# Substitutions in a minibinder against N-acetylmuramic acid 6-phosphate etherase

The target is bacterial N-acetylmuramic acid 6-phosphate etherase.

Target sequence: MAENDETTESFPDPSRWLDQASDADALAIMADDQSGAIAAIRHAMPEIEAAAMAAFNRLHSGSGRLIYAGAGTSIRIGVQDGVELTPTFGWPRDRTGFLIAGGPDALMRSVEGAEDSADAGMDAVKAALVKADDVVIGLAASGSTPFTCAVLSEARKRGALSIGIANNPDGRVQAVAEIGITLATGGEVVAGSTRMKAGTAQKICLNMISTLIMVRMGKVRNGMMVAMQASNAKLRQRQKRIDAALQSGITPQ

Starting minibinder: MSKRDDYDFDNDDFEQLLEFWRFIFGESIDEDSLLDFLDKNGMSGKELYDFFDDNFGFKAFFDS

Structure prediction before any mutation:
């Protein structure tokens, strides 16, 4: 039986076992492996473009939300992306949402069994009152996480735009969602540790989708954030530098 | 000078934590879920504030 070396669960070649490498070689192996995240992004570019444009059109035409859903590392990456949209671009807080397997405890630790509950996924969509104006992005490195699949399936039934992102080519999240994105990162240098390359690719993908949406919403002009909220000293200093550079023609440091 | 940098972790800091909590977990989640989380994890409000700020930019999220 041929082993599928292209999955997130593939075993690393023995020549790349970190535990048998020098510290310098182990670090180099890990760093070099991360180039696979960018390669996966480039191969998925048509899917990422389709998802971003569909999401922009849905969000631009109404008052719906951009909602991130998932379990484990994937949803932590989603939360990180979503909470930054307001301070970075002025995106309204009430137009961002999160559906997190295992609730608050999942932010601090693995919650046993949380990702395996399809019922919890369906209930999360109901409790969030997901509607046709909404965009729901579900992330699952394996592509088969029952919570995330149920969120995407139920959101789709309610008429929301559903986008399923996975790191395996035939993931169920891509199949149940209206738009699927496959970030084919393959095996990790530590077998099954999808917090590594797979997580990196998810981070990049979400960042690209959300940033392109914000660009098309008019939150960026000439490569600069025009709606940034100058809400602390660091942001106020950055705003002053941008304003000065635009007036004098000198690139901000 | 920033007024938020001068706050000790008092009622105002708790209200910001609760607002962020509800932003993440839903507007209907009650205050007790936050307090239970602090107890369960052995965290002070300041420790949770610092965790959210370090990982999610909590301070900048509310400064305006």
């Amino acid at each position: 039986m041929a082993e599928n070396d292209e999955t997130t669960e593939s075993f690393p070649d023995p020549s790349r076992w970190l535990d048998q490498a020098s510290d310098a070689d182990a670090l180099a192996i890990m760093a070099d492996d991360q180039s696979g995240a960018i390669a996966a992004i480039r191969h998925a570019m048509p899917e990422i473009e389709a998802a971003a444009m569909a999401a922009f059109n849905r969000l631009h035409s109404g008052s719906g939300r951009l909602i991130y859903a998932g379990a484990g590392t994937s949803i932590r990456i989603g939360v990180q992306d979503g909470v930054e949209l307001t301070p970075t671009f002025g995106w309204p807080r009430d137009r961002t949402g999160f559906l997190i397997a295992g609730g608050p405890d999942a932010l601090m630790r693995s919650v046993e069994g949380a990702e395996d509950s399809a019922d919890a996924g369906m209930d999360a969509v109901k409790a969030a009152l997901v509607k046709a104006d909404d965009v729901v992005i579900g992330l699952a490195a394996s592509g088969s996480t029952p919570f995330t699949c149920a969120v995407l399936s139920e959101a789709r039934k309610r008429g929301a735009l559903s986008i399923g992102i996975a790191n395996n080519p035939d993931g169920r999240v891509q199949a149940v969602a209206e738009i699927g994105i496959t970030l084919a990162t393959g095996g990790e240098v530590v077998a099954g540790s999808t917090r590594m390359k797979a997580g990196t690719a998810q981070k990049i993908c979400l960042n690209m989708i959300s940033t392109l949406i914000m660009v098309r919403m008019g939150k960026v002009r000439n490569g600069m954030m025009v709606a940034m909220q100058a809400s602390n000293a660091k942001l106020r200093q950055r705003q002053k530098r941008i304003d000065a550079a635009l007036q004098s023609g000198i690139t901000p440091q | 000078m920033s007024k938020r940098d001068d706050y000790d972790f008092d009622n105002d800091d708790f209200e910001q934590l609760l607002e962020f909590w509800r932003f993440i977990f839903g507007e209907s989640i009650d205050e007790d879920s936050l307090l239970d989380f602090l107890d369960k994890n052995g965290m002070s409000g300041k420790e949770l504030y610092d965790f959210f700020d370090d990982n999610f930019g909590f301070k900048a999220f509310f400064d305006s």

Every structure and binding effect described here comes from computational prediction, and none has been measured.

## Design 1: E19Q/K40F/F61Y

E19Q/K40F/F61Y seems to diminish predicted affinity sharply. In the starting binder, Glu19 on helix 1 forms a salt bridge with the target's Arg93, and Lys40 on helix 2 forms one with the target's Asp105. Phe61 on helix 4 lies against Arg93 and shares a backbone hydrogen bond with it.

The variant cannot be placed reliably on the target, so its new contacts are unknown. Neither glutamine nor phenylalanine carries a charge, which makes the lost salt bridges a plausible cause, although the added hydroxyl at 61 could also contribute. The starting sequence remains the running best.

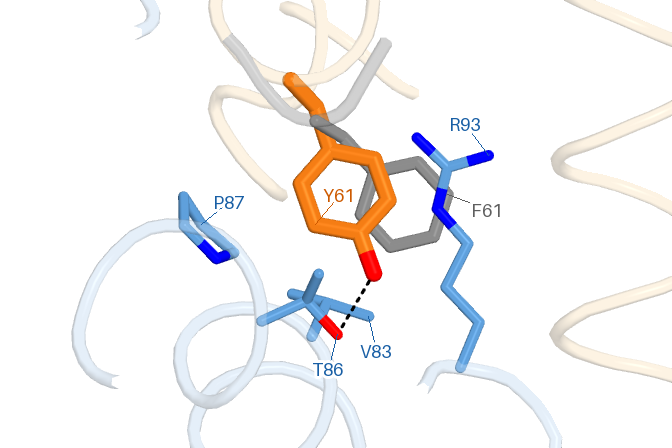
F61Y near the target's Val83, Thr86, Pro87 and Arg93, with the old side chain in gray, the new one in orange and target residues in blue. Each close-up shows one of several predicted models, with close polar atoms joined by dashes; the description keeps to bonds found in a majority of the models.

## Design 2: W21M/M43F/F51L

Relative to the running best, W21M/M43F/F51L weakens the predicted association with the target. The binder's Trp21 rests on the target's Pro104, while Met43, in a loop, and Phe51, on helix 3, both meet the target's Met108.

No trustworthy pose emerges here either. All the replacements are hydrophobic, so I suspect shape matters: two flat aromatic faces disappear, and a flexible methionine becomes a rigid ring. The substitutions are dropped.

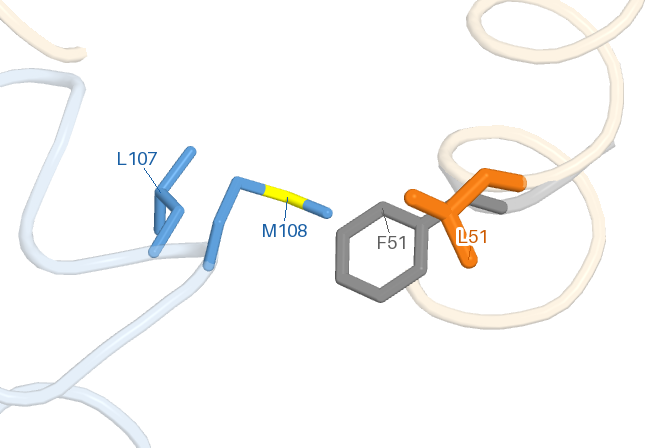
F51L beside the target's Leu107 and Met108.

## Design 3: E19W

With E19W, the binder is expected to bind less tightly. Glu19's carboxylate is a natural partner for the positive charge of the target's Arg93. Tryptophan can stack on an arginine, but it cannot form a salt bridge and needs much more room.

The binding mode becomes uncertain, so we cannot tell where the ring goes. Still, this isolated substitution suggests that the acid is worth keeping, and Glu19 stays.

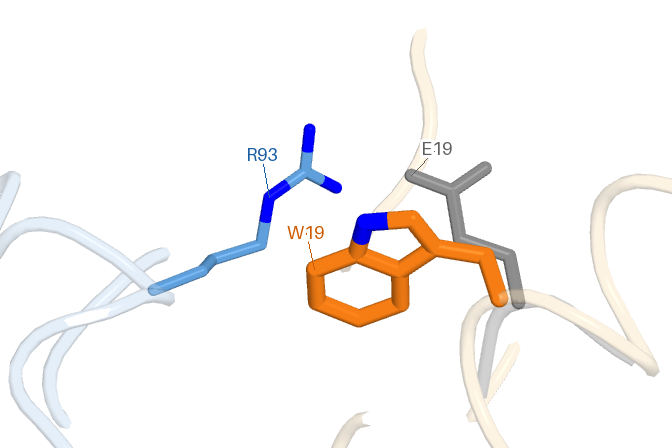
E19W with the target's Arg93.

## Design 4: F25K/F37M/F56L

F25K/F37M/F56L appears to cause a large drop in computed affinity. These phenylalanines sit on different binder helices, and each covers a largely nonpolar part of the target. Phe25 meets Ile100, Gly103, Pro104 and Leu107; Phe37 meets Pro104 and Met108; and Phe56 meets Val79, Gln80 and Val83.

The variant has no dependable pose. A charged lysine is probably a poor match for the greasy surface under position 25, but the rings lost at 37 and 56 may matter too. All three phenylalanines are retained.

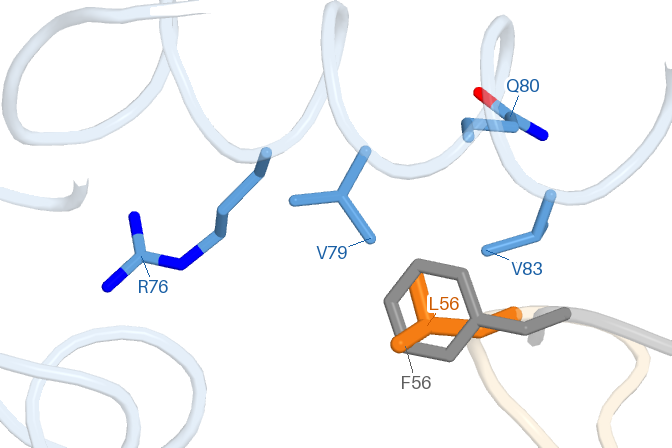
F56L among the target's Arg76, Val79, Gln80 and Val83.

## Design 5: D63N

Compared with the running best, D63N leaves the predicted association essentially unaltered. Asp63, on the binder's helix 4, rests against the target's loop residue Ser231. Asparagine merely grazes Ser231 and Gln229, while elsewhere the binder's Phe56 picks up the target's Leu107.

The two side chains are similar in size, and the aspartate has no salt bridge to lose, which may explain why its charge is dispensable. With no clear gain, D63N is not adopted.

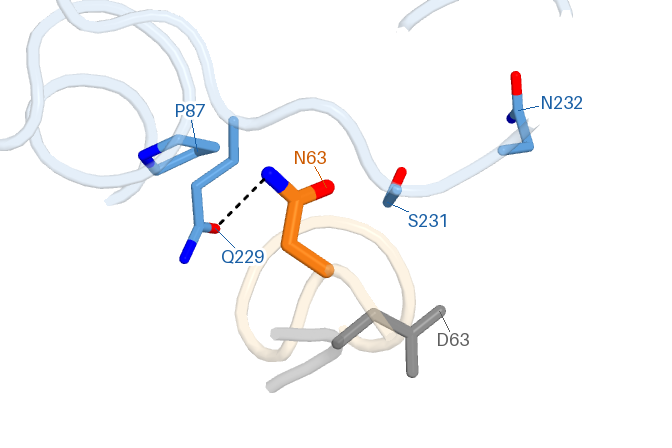
D63N near the target's Pro87, Gln229, Ser231 and Asn232.

## Design 6: F25R/A60I/D63Q

With F25R/A60I/D63Q, the binder is expected to bind far less tightly. Phe25 again gives up its nonpolar seat between the target's Ile100 and Leu107. On helix 4, Ala60, which has a backbone hydrogen bond with the target's Ser231, becomes bulkier, and Asp63, which touches that serine, becomes longer and neutral.

The complex is too uncertain to read contacts from. Both designs with a positive charge at 25 fare badly, consistent with a cost for burying it, though neither tests that substitution alone. Nothing is carried forward.

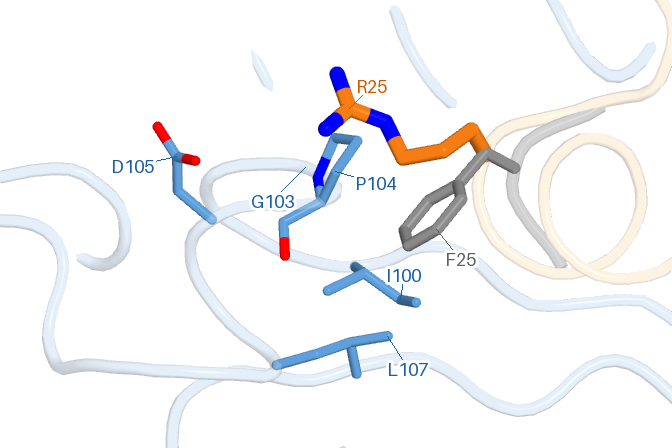
F25R, with the variant laid onto the earlier design's pose, near the target's Ile100, Gly103, Pro104, Asp105 and Leu107.

## Design 7: F62I

F62I seems to enhance predicted affinity greatly. Phe62, on the binder's helix 4, leans on the target's Arg93, whereas Ile62 engages that arginine through a backbone hydrogen bond. New contacts also appear elsewhere: the binder's Asn55 gains a backbone hydrogen bond with the target's Gln80, Phe61 reaches the target's Val83, and Ser64 reaches its Pro87.

My reading is that removing the bulky ring lets the end of the binder settle better, so the benefit need not come from isoleucine's own contacts. This design becomes the running best.

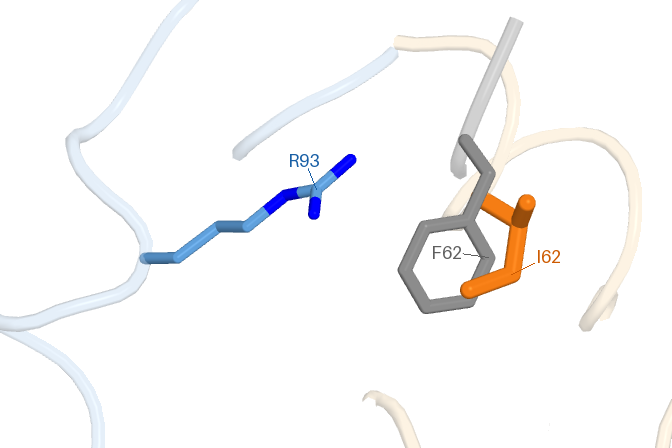
F62I next to the target's Arg93.

## Design 8: F20N/N41S/A60V

Against the new running best, F20N/N41S/A60V weakens the modelled association severely. The binder's Phe20 covers the target's Val83, Asn41 hydrogen-bonds to the target's Arg109, and Ala60 now only skims the target's Pro87, Ser231 and Asn232.

No convincing pose is found. Asparagine is a poor cover for a valine, serine may be too short to reach Arg109, and a branched valine could disturb helix 4. Any of these might be responsible, and all are discarded.

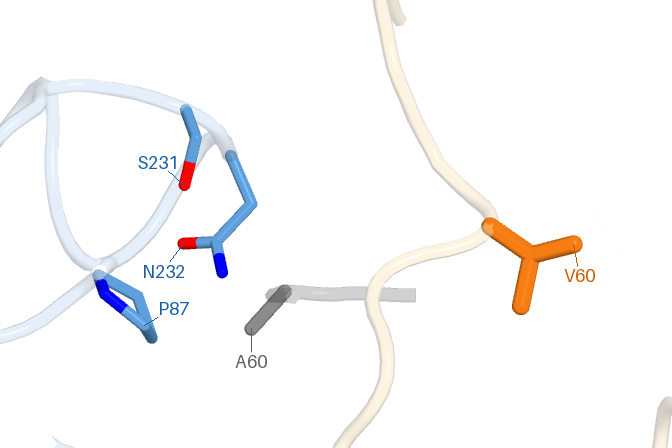
A60V, with the variant superimposed on the earlier design's pose, near the target's Pro87, Ser231 and Asn232.

## Design 9: F37H/I62Q/D63S

With F37H/I62Q/D63S, binding is expected to be much weaker. His37 keeps the phenylalanine's contacts with the target's Pro104, Asp105 and Met108, and even adds a hydrogen bond to Asp105. However, Gln62 loses the backbone hydrogen bond to the target's Arg93, and Ser63 slips away from the target's Ser231. The binder's Phe61 and Ser64 also let go of the target's Val83 and Pro87.

The cost could come from a looser helix 4 or from a polar ring beside proline and methionine. Either way, an extra hydrogen bond does not guarantee a better design, and this one is set aside.

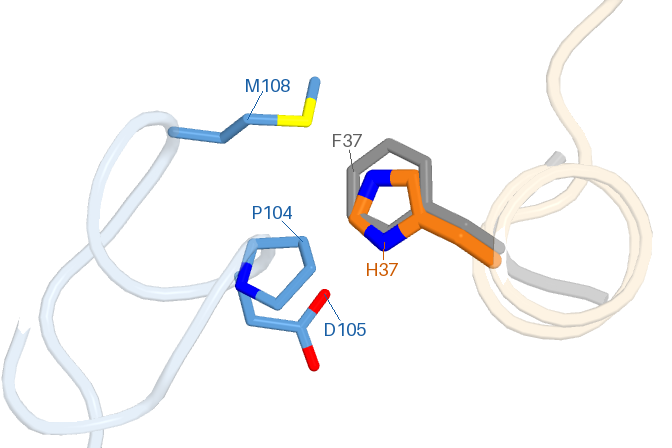
F37H against the target's Pro104, Asp105 and Met108.

## Design 10: F56Y

F56Y appears to raise computed affinity. In the running best, Phe56 on helix 3 sits against the target's Val79, Gln80 and Leu107. Tyrosine preserves that packing and adds a hydrogen bond to the backbone of Leu107.

The likely advantage is that the hydroxyl finds a polar partner while the ring keeps doing its job. The design improves even though the binder's Phe25 loses touch with the target's Gly103, and Phe61 with its Val83. F56Y joins F62I in the running best.

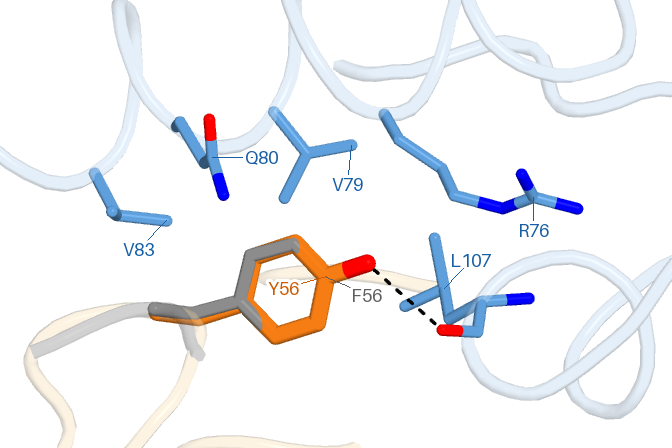
F56Y among the target's Arg76, Val79, Gln80, Val83 and Leu107.

## Design 11: N41Q

Relative to the running best, N41Q makes no real difference to the predicted association. Asn41, on the binder's helix 2, hydrogen-bonds to the target's Arg109, and the longer glutamine reaches both Arg109 and Asp105. The binder's Phe25 and Phe61 regain their contacts with the target's Gly103 and Val83.

These additions bring no evident benefit, perhaps because hydrogen bonds at a surface largely replace ones made with water. Asn41 stays in the running best.

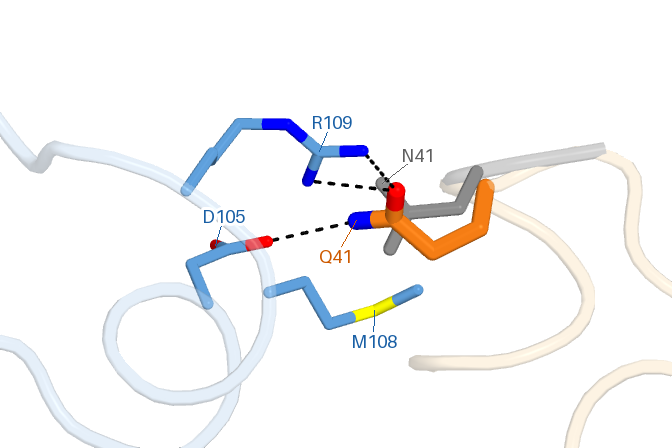
N41Q near the target's Asp105, Met108 and Arg109.

## Design 12: S33D

With S33D, the binder is expected to hold the target less tightly. Position 33 lies on the binder's helix 2, and neither serine nor aspartate makes a lasting contact with the target. At the far end of the chain, Ser64 loses contact with the target's Gln229.

The contacts do not really explain this result. Extra negative charge in an already acidic helix might be unfavorable, but that is a guess. Ser33 is kept.

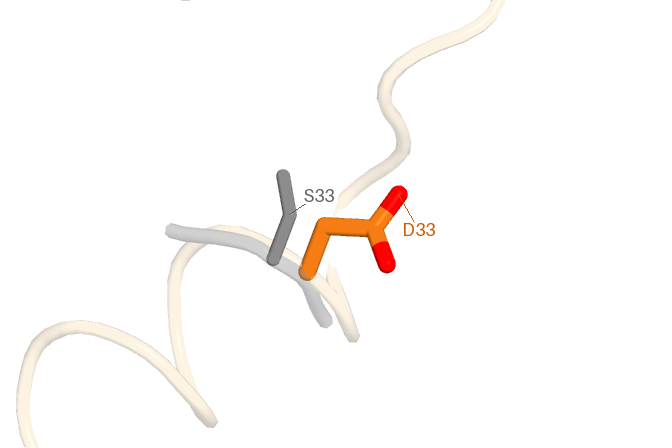
S33D, with no target residue close enough to be drawn.

## Design 13: Q16E/Y56F/I62L

Q16E/Y56F/I62L seems to lower predicted affinity. The binder's position 16, on helix 1, stays clear of the target either way. Phe56 keeps the ring packing but lacks the hydrogen bond to the target's Leu107 backbone, and Leu62 only brushes the target's Arg93, without isoleucine's backbone hydrogen bond.

Contacts gained by the binder's Phe25 with the target's Gly103, and by Ala60 with its Pro87, do not compensate. Undoing F56Y is a reasonable suspect, given that substitution's effect alone, but the others may share the cost. The running best is unchanged.

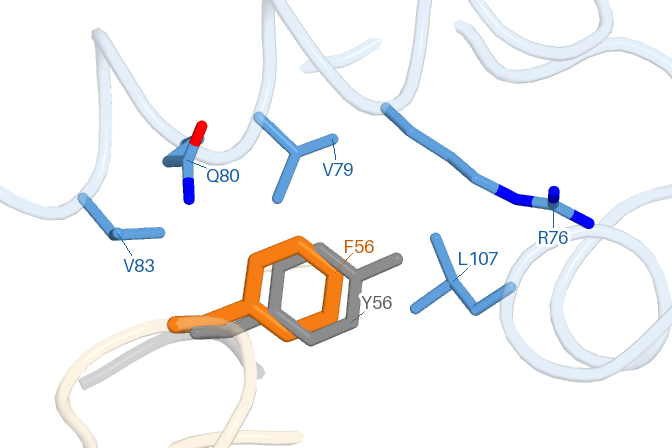
Y56F with the target's Arg76, Val79, Gln80, Val83 and Leu107.

## Design 14: K40E

Relative to the running best, K40E greatly weakens the computed association. The binder's Lys40 pairs with the target's Asp105, whereas Glu40 has no stable partner on the target. The reversal removes a salt bridge and probably puts repulsion in its place.

The binder's Leu48 newly touches the target's Met108, and Tyr56 its Arg76, but the design still falls well behind. Lys40 is retained.

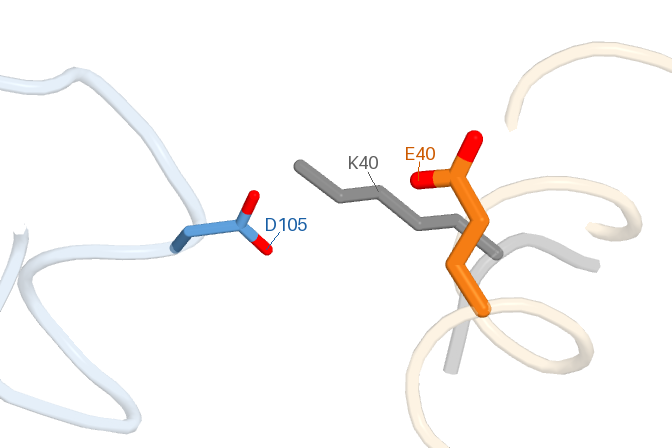
K40E and the target's Asp105.

## Design 15: D63N

With D63N, now on top of F56Y/F62I, the binder is expected to bind about as tightly. As before, Asp63 rests on the target's Ser231, and asparagine makes only glancing contact with it.

Seeing the same result in two backgrounds supports the idea that this charge contributes little. Asp63 stays.

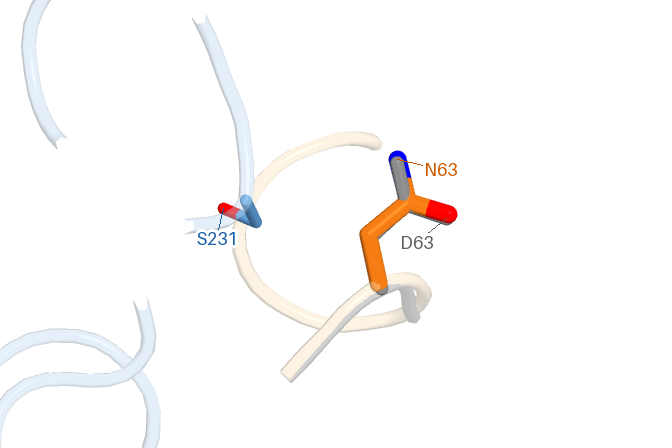
D63N beside the target's Ser231.

## Design 16: N41Q/F58L/I62M

N41Q/F58L/I62M seems to enhance predicted affinity. Gln41 again extends the hydrogen bonding from the target's Arg109 to Asp105. Position 58, on the binder's helix 4, has no persistent target contact as either phenylalanine or leucine. Met62 only grazes the target's Arg93, so the backbone hydrogen bond at 62 is evidently not essential. Elsewhere, the binder's Phe25, Leu48 and Phe52 gain contacts with the target's Gly103, Met108 and Leu107, respectively.

Since N41Q alone is neutral, the helix 4 substitutions may help the binder's hydrophobic face settle, but their effects cannot be separated from each other or from the combination. All three are kept.

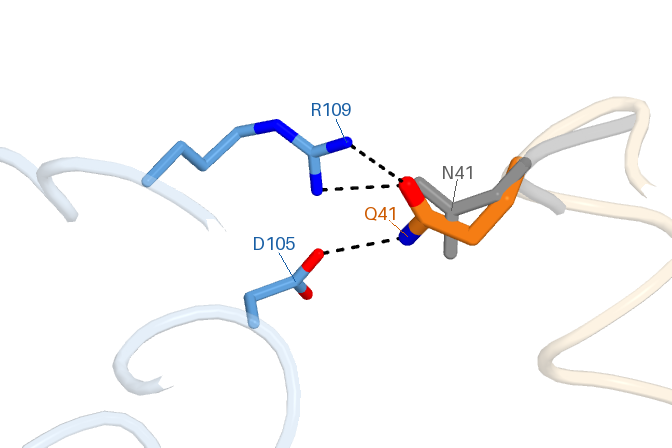
N41Q with the target's Asp105 and Arg109.

## The overall best design

Design 16 is the overall best, differing from the start by N41Q/F56Y/F58L/F62M. It is predicted to bind far better than the starting binder, and its interface is modelled with confidence.

Final minibinder: MSKRDDYDFDNDDFEQLLEFWRFIFGESIDEDSLLDFLDKQGMSGKELYDFFDDNYGLKAFMDS

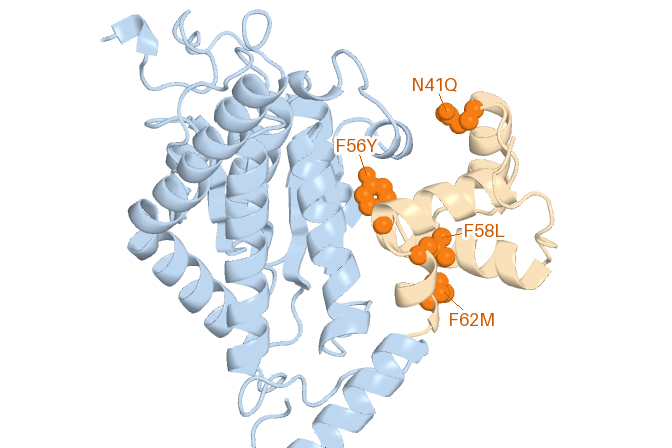
The whole final complex, with the target in pale blue, the binder in pale orange and the side chains that differ from the start as orange spheres.

## What this target wants from a binder

The predictions favor a broad, aromatic-rich face. The binder's Phe20 covers the target's Val83, Phe23 and Ile24 meet its Phe98, and Trp21, Phe25, Phe37, Met43, Leu48, Phe51 and Phe52 surround the target's stretch from Ile100 to Met108. Tyrosine is preferred at binder position 56, where it combines packing with a hydrogen bond to the target's Leu107 backbone.

Around that face, the predictions favor an acid at 19 for the target's Arg93, a positive charge at 40 for its Asp105, and either asparagine or glutamine at 41 for its Arg109. Lys40 deserves keeping even though its salt bridge is not among the final model's contacts. On helix 4, Phe61 holds Arg93, while isoleucine improves on phenylalanine at 62, and methionine works there in the final combination. Position 63 accepts aspartate or asparagine.

The clearest things to avoid are an acid at 40 or 33 and tryptophan at 19. Designs that shrink the interface aromatics or make them polar or charged also lose predicted affinity, though that evidence comes only from combined substitutions.